Minibinder variants against a ParB/Sulfiredoxin domain-containing protein

Target, an archaeal ParB/Sulfiredoxin domain-containing protein: MPLDKGMEIVLIEMEKLLPHEEIKQKNLTKLIDLVKKRGGLYDPILVDRETKTLLDGHHRYNTALHLGLKFIPGIEVDYLEDESIQVESWPGKEKMKITKQSVLSMAKSGNLFPPKTSKHSISTEYPKQFFSLEELS

Starting binder: QPEPRLEGLSPREALEVVTRRLTAEIRRNAGDPELADFFAYTLAYQREYYGEQDAALRAGVDADADDDDSFSSEDDKRALRQQ

Folding the sequences together gives this model.
């Protein structure tokens, strides 16, 4: 039974993360309010282990930034090699040549795709665990 | 290397920032034509995106209205629908 497939939730330093896509402000505002009322985060973000590129969870990442958190719960994966993760352009955005490497290149450059540009499909279910805002500070 | 936030900028202001950044990336990657082309396509896409945002602003329309699919978690989507 393989236990080394990167299914462990770790607390990732916010300052190490590199996002690759913009959020929608109205959705961010709603999520900030929800997280403040709930007192914490449940779903881990998905992050490339090598580059710390944020793959999934941009609204949660931006919520954590807004709240001044030092850490965010995440699962680190070997993105380029992980066959359970696929990426493609959103419908109507096929002019963008979206590949795993282009996502990493975008993050490294410090620029962000407009919202709904890259679409990740993930076939693996991840564990969930509640972390309070105090634990993430 | 703090990245300037685009939040709070008008679409025209945001376009100026992204144009400057992506032009610099194209130049920085002149020795890698595939990557330079990627950033050039990205710049063209960003110009179209912010142009649409600007047109919506001038028309008094919210270009970002009701797009729940941008959330990354089904649990967050479900909780937000409870309002």
């Amino acid at each position: 039974m393989p236990l080394d497939k990167g299914m462990e939730i770790v607390l990732i330093e916010m300052e190490k993360l590199l996002p690759h896509e913009e959020i929608k402000q109205k959705n961010l505002t709603k999520l900030i309010d929800l997280v403040k009322k709930r007192g914490g985060l449940y779903d881990p973000i998905l992050v490339d282990r090598e580059t710390k590129t944020l793959l999934d969870g941009h609204h949660r990442y931006n919520t954590a930034l807004h709240l001044g958190l030092k850490f965010i719960p995440g699962i680190e994966v070997d993105y380029l090699e992980d066959e359970s993760i696929q990426v493609e352009s959103w419908p109507g955005k096929e002019k963008m040549k979206i590949t795993k490497q282009s996502v990493l290149s975008m993050a490294k450059s410090g620029n962000l795709f407009p919202p709904k540009t890259s679409k990740h499909s993930i076939s693996t279910e991840y564990p969930k665990q509640f972390f309070s805002l105090e634990e993430l500070s | 290397q703090p990245e300037p936030r685009l939040e709070g900028l008008s679409p025209r202001e945001a376009l100026e920032v992204v144009t400057r950044r992506l032009t610099a990336e194209i130049r920085r990657n002149a020795g890698d034509p595939e990557l330079a082309d990627f950033f050039a396509y990205t710049l063209a896409y960003q110009r179209e995106y912010y142009g649409e945002q600007d047109a919506a602003l001038r028309a008094g329309v919210d270009a970002d209205a009701d797009d729940d699919d941008s959330f990354s978690s089904e649990d967050d989507k479900r909780a937000l629908r409870q309002q």

All structures and outcomes here are predicted rather than measured, and real binding may differ.

1. The binder takes D to L at position 69 and S to L at position 72, loop sites that only graze target W90 and K116, and target D56 to H58, respectively. Our calculations indicate that the pair favors complex formation, and it becomes the baseline. L72 packs against target L31, while L69 merely brushes target N27. The hydrophobic contact may outweigh salt bridges lost elsewhere.

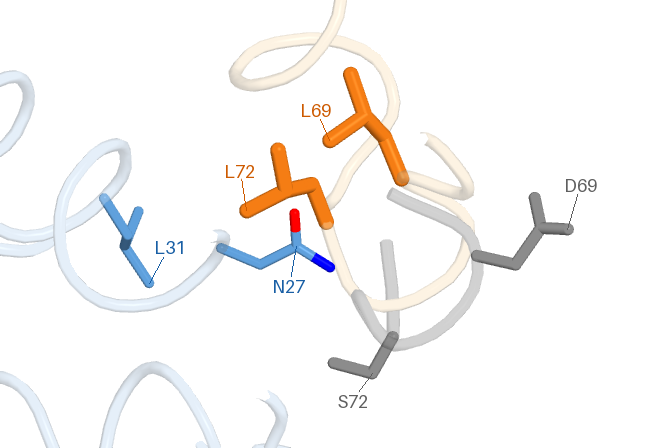
Leucine substitutions at positions 69 and 72 near target N27 and L31, with the old binder overlaid on the new pose (old side chains gray, new orange, target blue). These views use one predicted model apiece and draw its polar contacts as dashes; the text follows the consensus of the predictions, so the two can differ.

2. L to Y at position 35 replaces a second-helix residue that skims target S105. The variant is classed as affinity-neutral in prediction and is not kept. The pose shifts, but Y35 only skirts target S105 and S109, apparently too peripheral to matter.

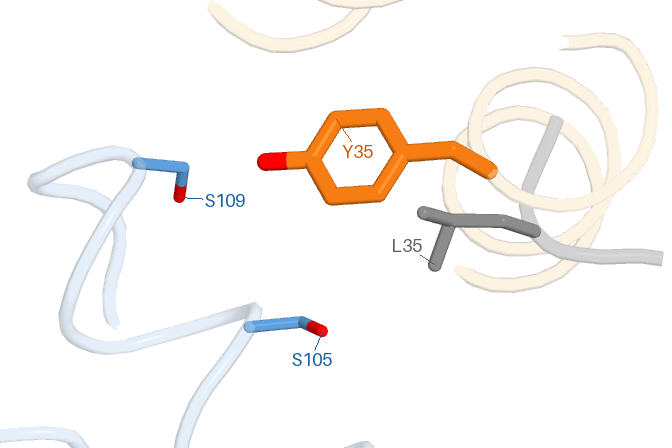
L to Y at position 35, with target S105 and S109.

3. Y to Q at position 49 accompanies D to W at position 76. Y49 rests on target P114 and P115; D76 touches target L34 and pairs with target R38. Predicted engagement is greatly reduced relative to the baseline, which stays. No reliable pose emerges, so lost proline packing, lost charge and tryptophan bulk are only possible causes.

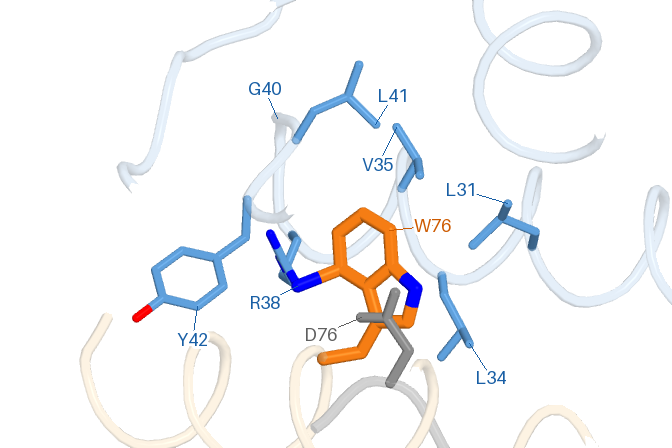
D to W at position 76, with target L31, L34, R38 and Y42.

4. Y to D at position 50 replaces a ring lightly touching target E22 and L112. The computed binding outlook is negative, and the baseline stands. D50 has no lasting contact, and binder L6 leaves target N111 and L112. Repulsion from target E22 may contribute.

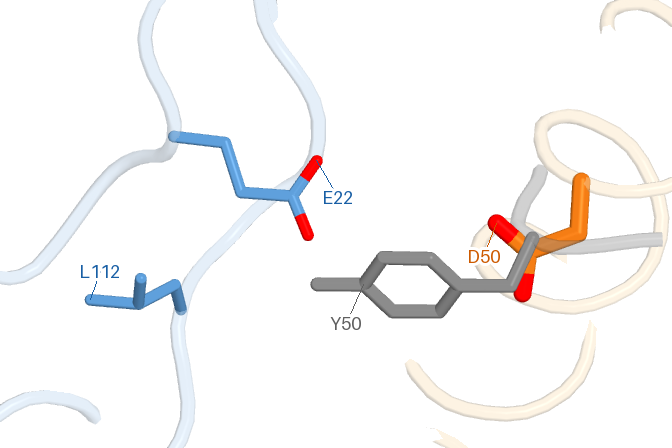
Y to D at position 50, with target E22 and L112.

5. E to Q at position 3 neutralizes a loop residue with no stable contact in the baseline. Calculations indicate that this favors the complex, and it is carried forward. The pose shifts, and Q3 lies against target G110 with a hydrogen bond between their backbones. Removing the charge may let this segment settle closer.

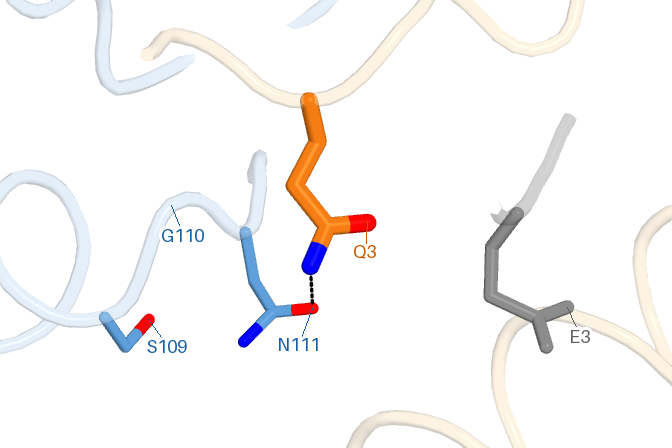
E to Q at position 3 near target S109, G110 and N111, with the old binder overlaid on the new pose.

6. Q to G at position 3 and F to M at position 39 alter residues resting on target G110 and S109, respectively. The prediction classes the pair as strongly affinity-reducing, and it is dropped. Both new residues make only glancing contact. Glycine flexibility and loss of the aromatic ring could each be responsible.

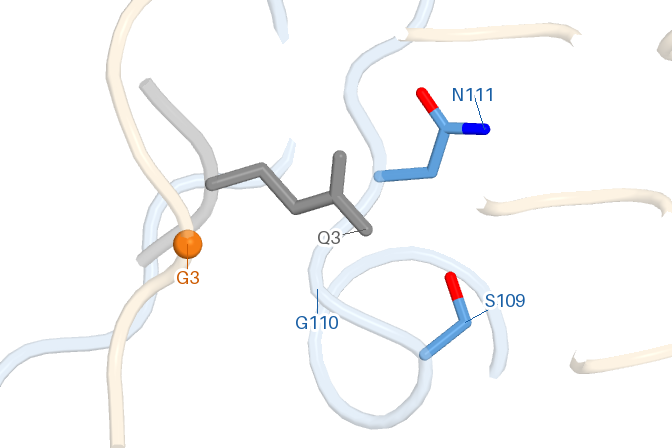
Q to G at position 3, with target S109, G110 and N111.

7. Q to S at position 46 shortens a second-helix side chain that hydrogen-bonds to the target L112 backbone and lies against target P114. Modelled engagement falls below the baseline, so Q46 stays. Serine just grazes P114 and is probably too short to reach the backbone.

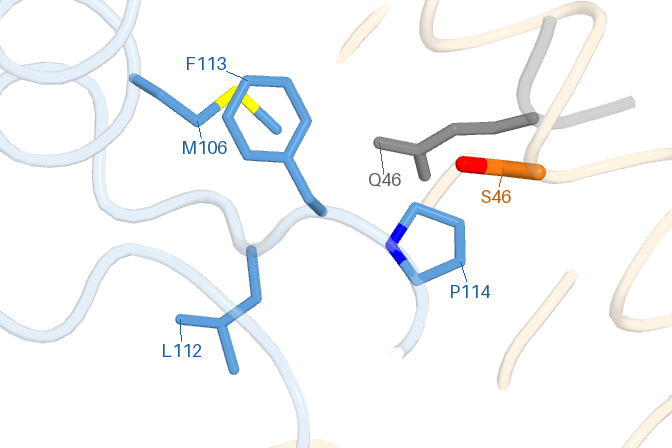
Q to S at position 46, with target L112, F113 and P114.

8. F to G at position 71 removes a loop ring lying against target N27 and H59. The predicted binding outlook is positive, making this the baseline. G71 scarcely meets H59, but binder S70 gains a backbone hydrogen bond to target N27, and binder L72 also reaches N27. Glycine may let the loop seat its neighbors better.

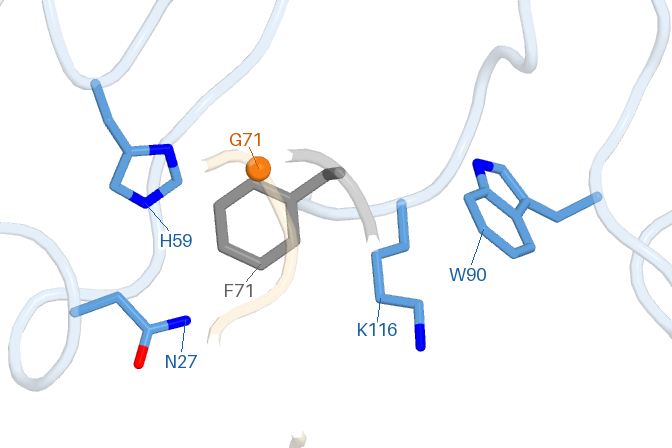
F to G at position 71, with target N27, H59, W90 and K116.

9. P to L at position 4 changes a loop residue lacking a steady partner. Our calculations show complex formation favored, and the substitution is kept. L4 forms a backbone hydrogen bond with target G110 and nestles against target N111 and L112. Leucine offers a backbone NH that proline lacks, plus a longer hydrophobic reach, and either may help.

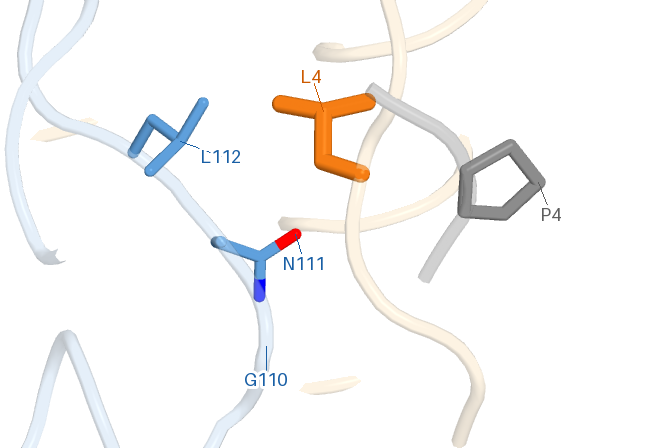
P to L at position 4, with target G110, N111 and L112.

10. L to S at position 72 restores the starting residue where leucine contacts target N27, L31 and H59. The variant is classed as affinity-reducing in prediction, and L72 remains. Serine holds no steady contact, and binder S70 loses its bond to target N27. This single reversion suggests that leucine anchors the loop.

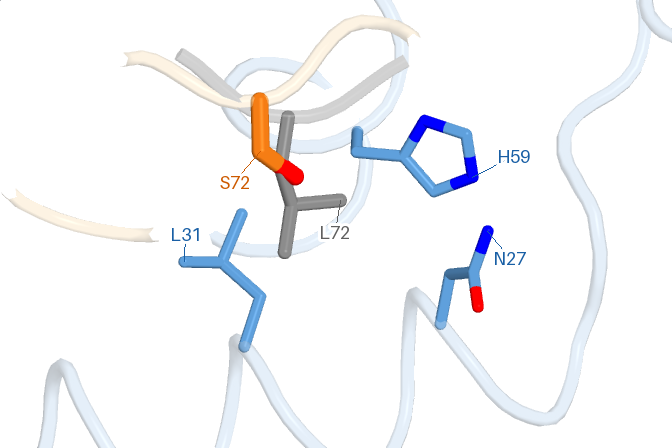
L to S at position 72, with target N27, L31 and H59.

11. L to F at position 80 enlarges a third-helix residue touching target K30 and L34. Predicted engagement is comparable to the baseline, which is unchanged. F80 keeps only the K30 contact, so the ring seems to add nothing useful.

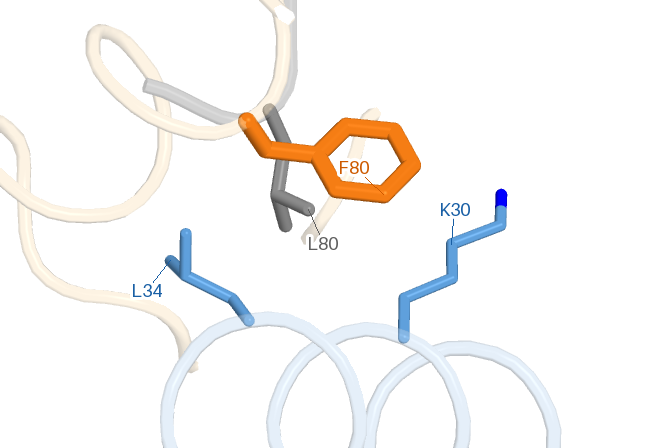
L to F at position 80, with target K30 and L34.

12. E to K at position 7 reverses the charge of a loop residue with no persistent contact. The modelled binding outlook is neutral, and E7 stays. K7 only brushes target H66, probably too far out for its charge to count.

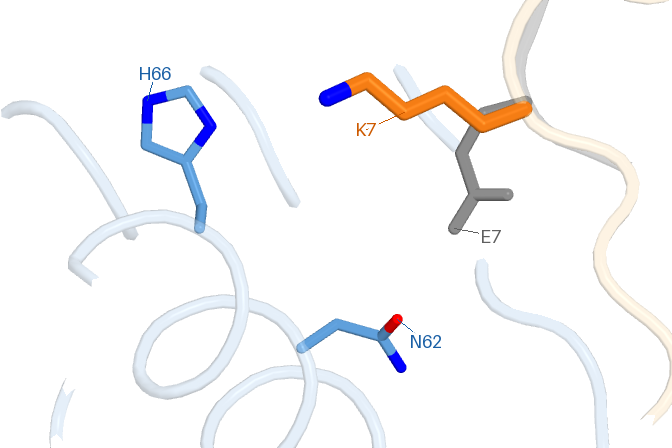
E to K at position 7, with target N62 and H66.

13. L to Q at position 22 joins S to K at position 73. L22, in the first helix, touches target N111; loop residue S73 hydrogen-bonds to target D43. Calculations indicate a neutral effect on complex formation, and neither is kept. Q22 adds a hydrogen bond to N111, while K73 pairs with target D56 but approaches the positive target R60. Gains and costs may cancel.

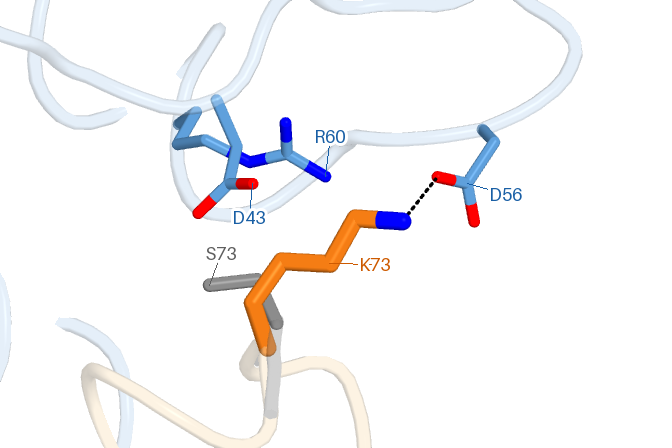
S to K at position 73, with target D43, D56 and R60.

14. F to L at position 38 comes with Q to Y at position 46. F38 sits against target M96, S102 and F113; Q46 engages target L112 and P114. The pair is predicted to be affinity-enhancing and becomes the baseline. L38 keeps those partners and adds target M106. Y46 hydrogen-bonds to the backbone of target L112 and F113 and packs along L112 to P114. Both plausibly improve the fit, but their contributions cannot be separated.

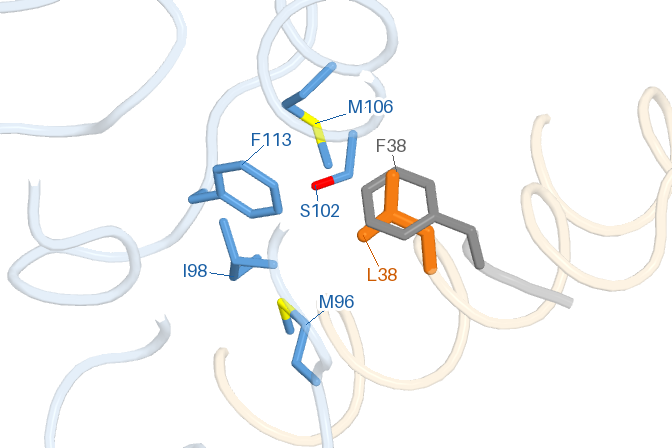
F to L at position 38, with target M96, S102, M106 and F113.

15. D to E at position 76 lengthens a third-helix acid that touches target L31 and L34 and pairs with target R38. Computed engagement is similar to the baseline, so D76 stays. E76 retains the packing and pairs with target R60, while binder D75 switches from target K128 to R38. The salt bridges appear to trade evenly.

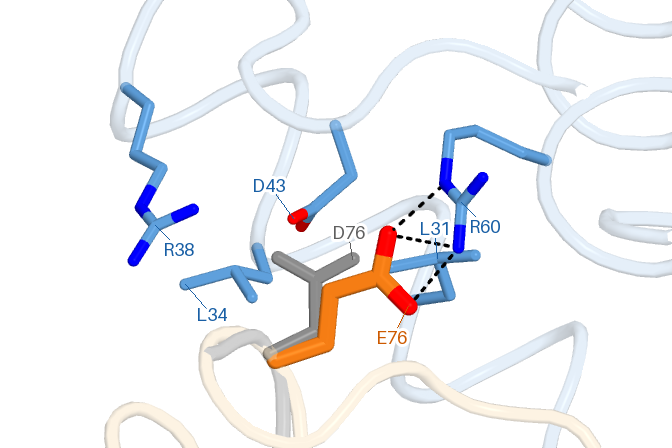
D to E at position 76, with target L31, L34, R38 and R60.

16. E to Q at position 7 and D to L at position 76 remove two acids, one grazing target N62, the other contacting target L31, L34 and R38. The predicted binding outlook is negative, and the baseline holds. Q7 hydrogen-bonds to target E22 and the I23 backbone. L76 meets target N27 and L31 but cannot form a salt bridge, and binder D67 and S70 lose their bonds to N27. These losses may explain the result, though neither substitution is tested alone.

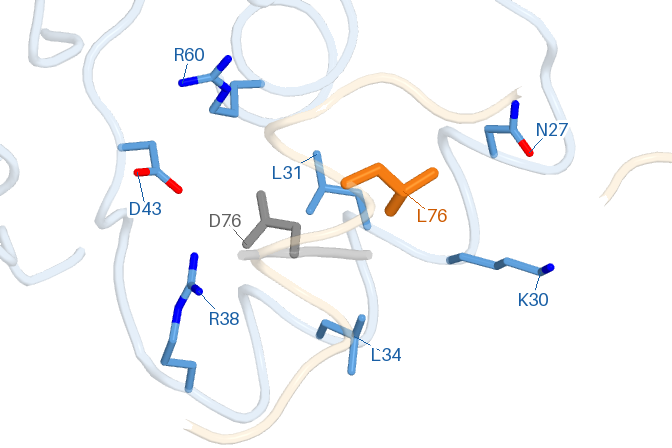
D to L at position 76, with target N27, L31, L34 and R38.

17. Y to R at position 45 is combined with S to L at position 73. Y45 lies against target K93 and M96; S73 hydrogen-bonds to target D43. Predicted engagement is reduced relative to the baseline, and both are dropped. R45 turns to target P114, K116 and T117, while L73 touches target D43 and R60 without the hydrogen bond. Lost aromatic packing or a nonpolar group among charges could be the cost.

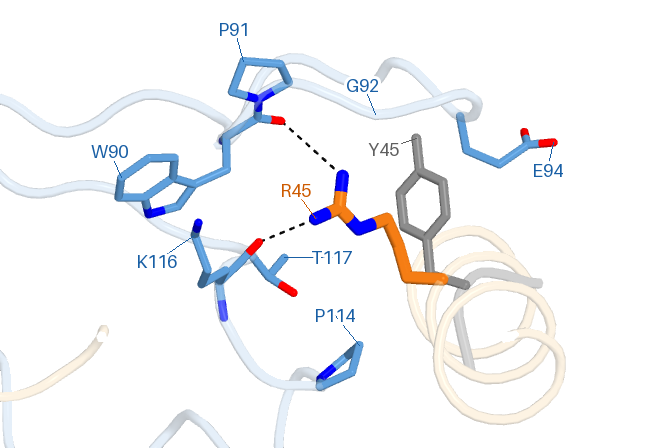
Y to R at position 45, with target P114, K116 and T117.

The best design overall is variant 14, predicted to rank far above the start. It carries Q3, L4, L38, Y46, L69, G71 and L72.

Final sequence: QPQLRLEGLSPREALEVVTRRLTAEIRRNAGDPELADLFAYTLAYYREYYGEQDAALRAGVDADADDDLSGLSEDDKRALRQQ

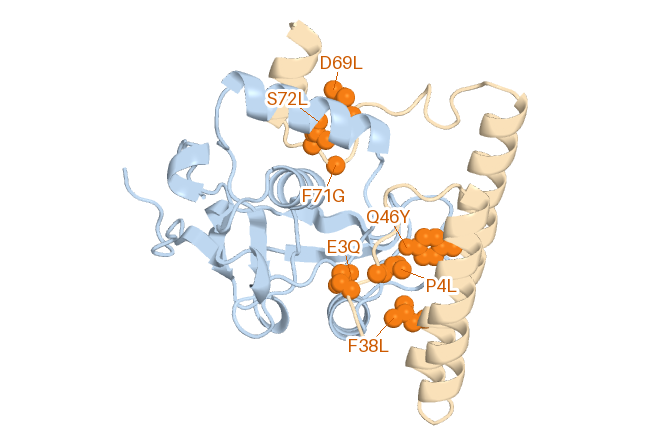
The final complex, with the target pale blue, the binder pale orange and side chains that differ from the start as orange spheres.

The predictions favor a binder that grips the target's G110 to P115 loop through backbone hydrogen bonds and close packing. Binder Q3 and L4 serve one end, and a long hydrogen-bonding side chain at position 46 and the ring of Y49 serve the other. Hydrophobic and aromatic residues at binder positions 38, 39, 41 and 45 cover the patch around target M96, M106 and F113.

At the surface around target N27, L31 and H59, the predictions favor leucine at binder position 72 beside a flexible glycine at 71. Either acid suits binder position 76, within reach of target R38 or R60. They disfavor serine at binder positions 46 and 72 and aspartate at 50. Paired substitutions also caution, less certainly, against glycine at 3, leucine at 73, removing the rings at 39, 45 or 49, and losing the acid at 76. The single substitutions at binder positions 7, 35 and 80 make little predicted difference.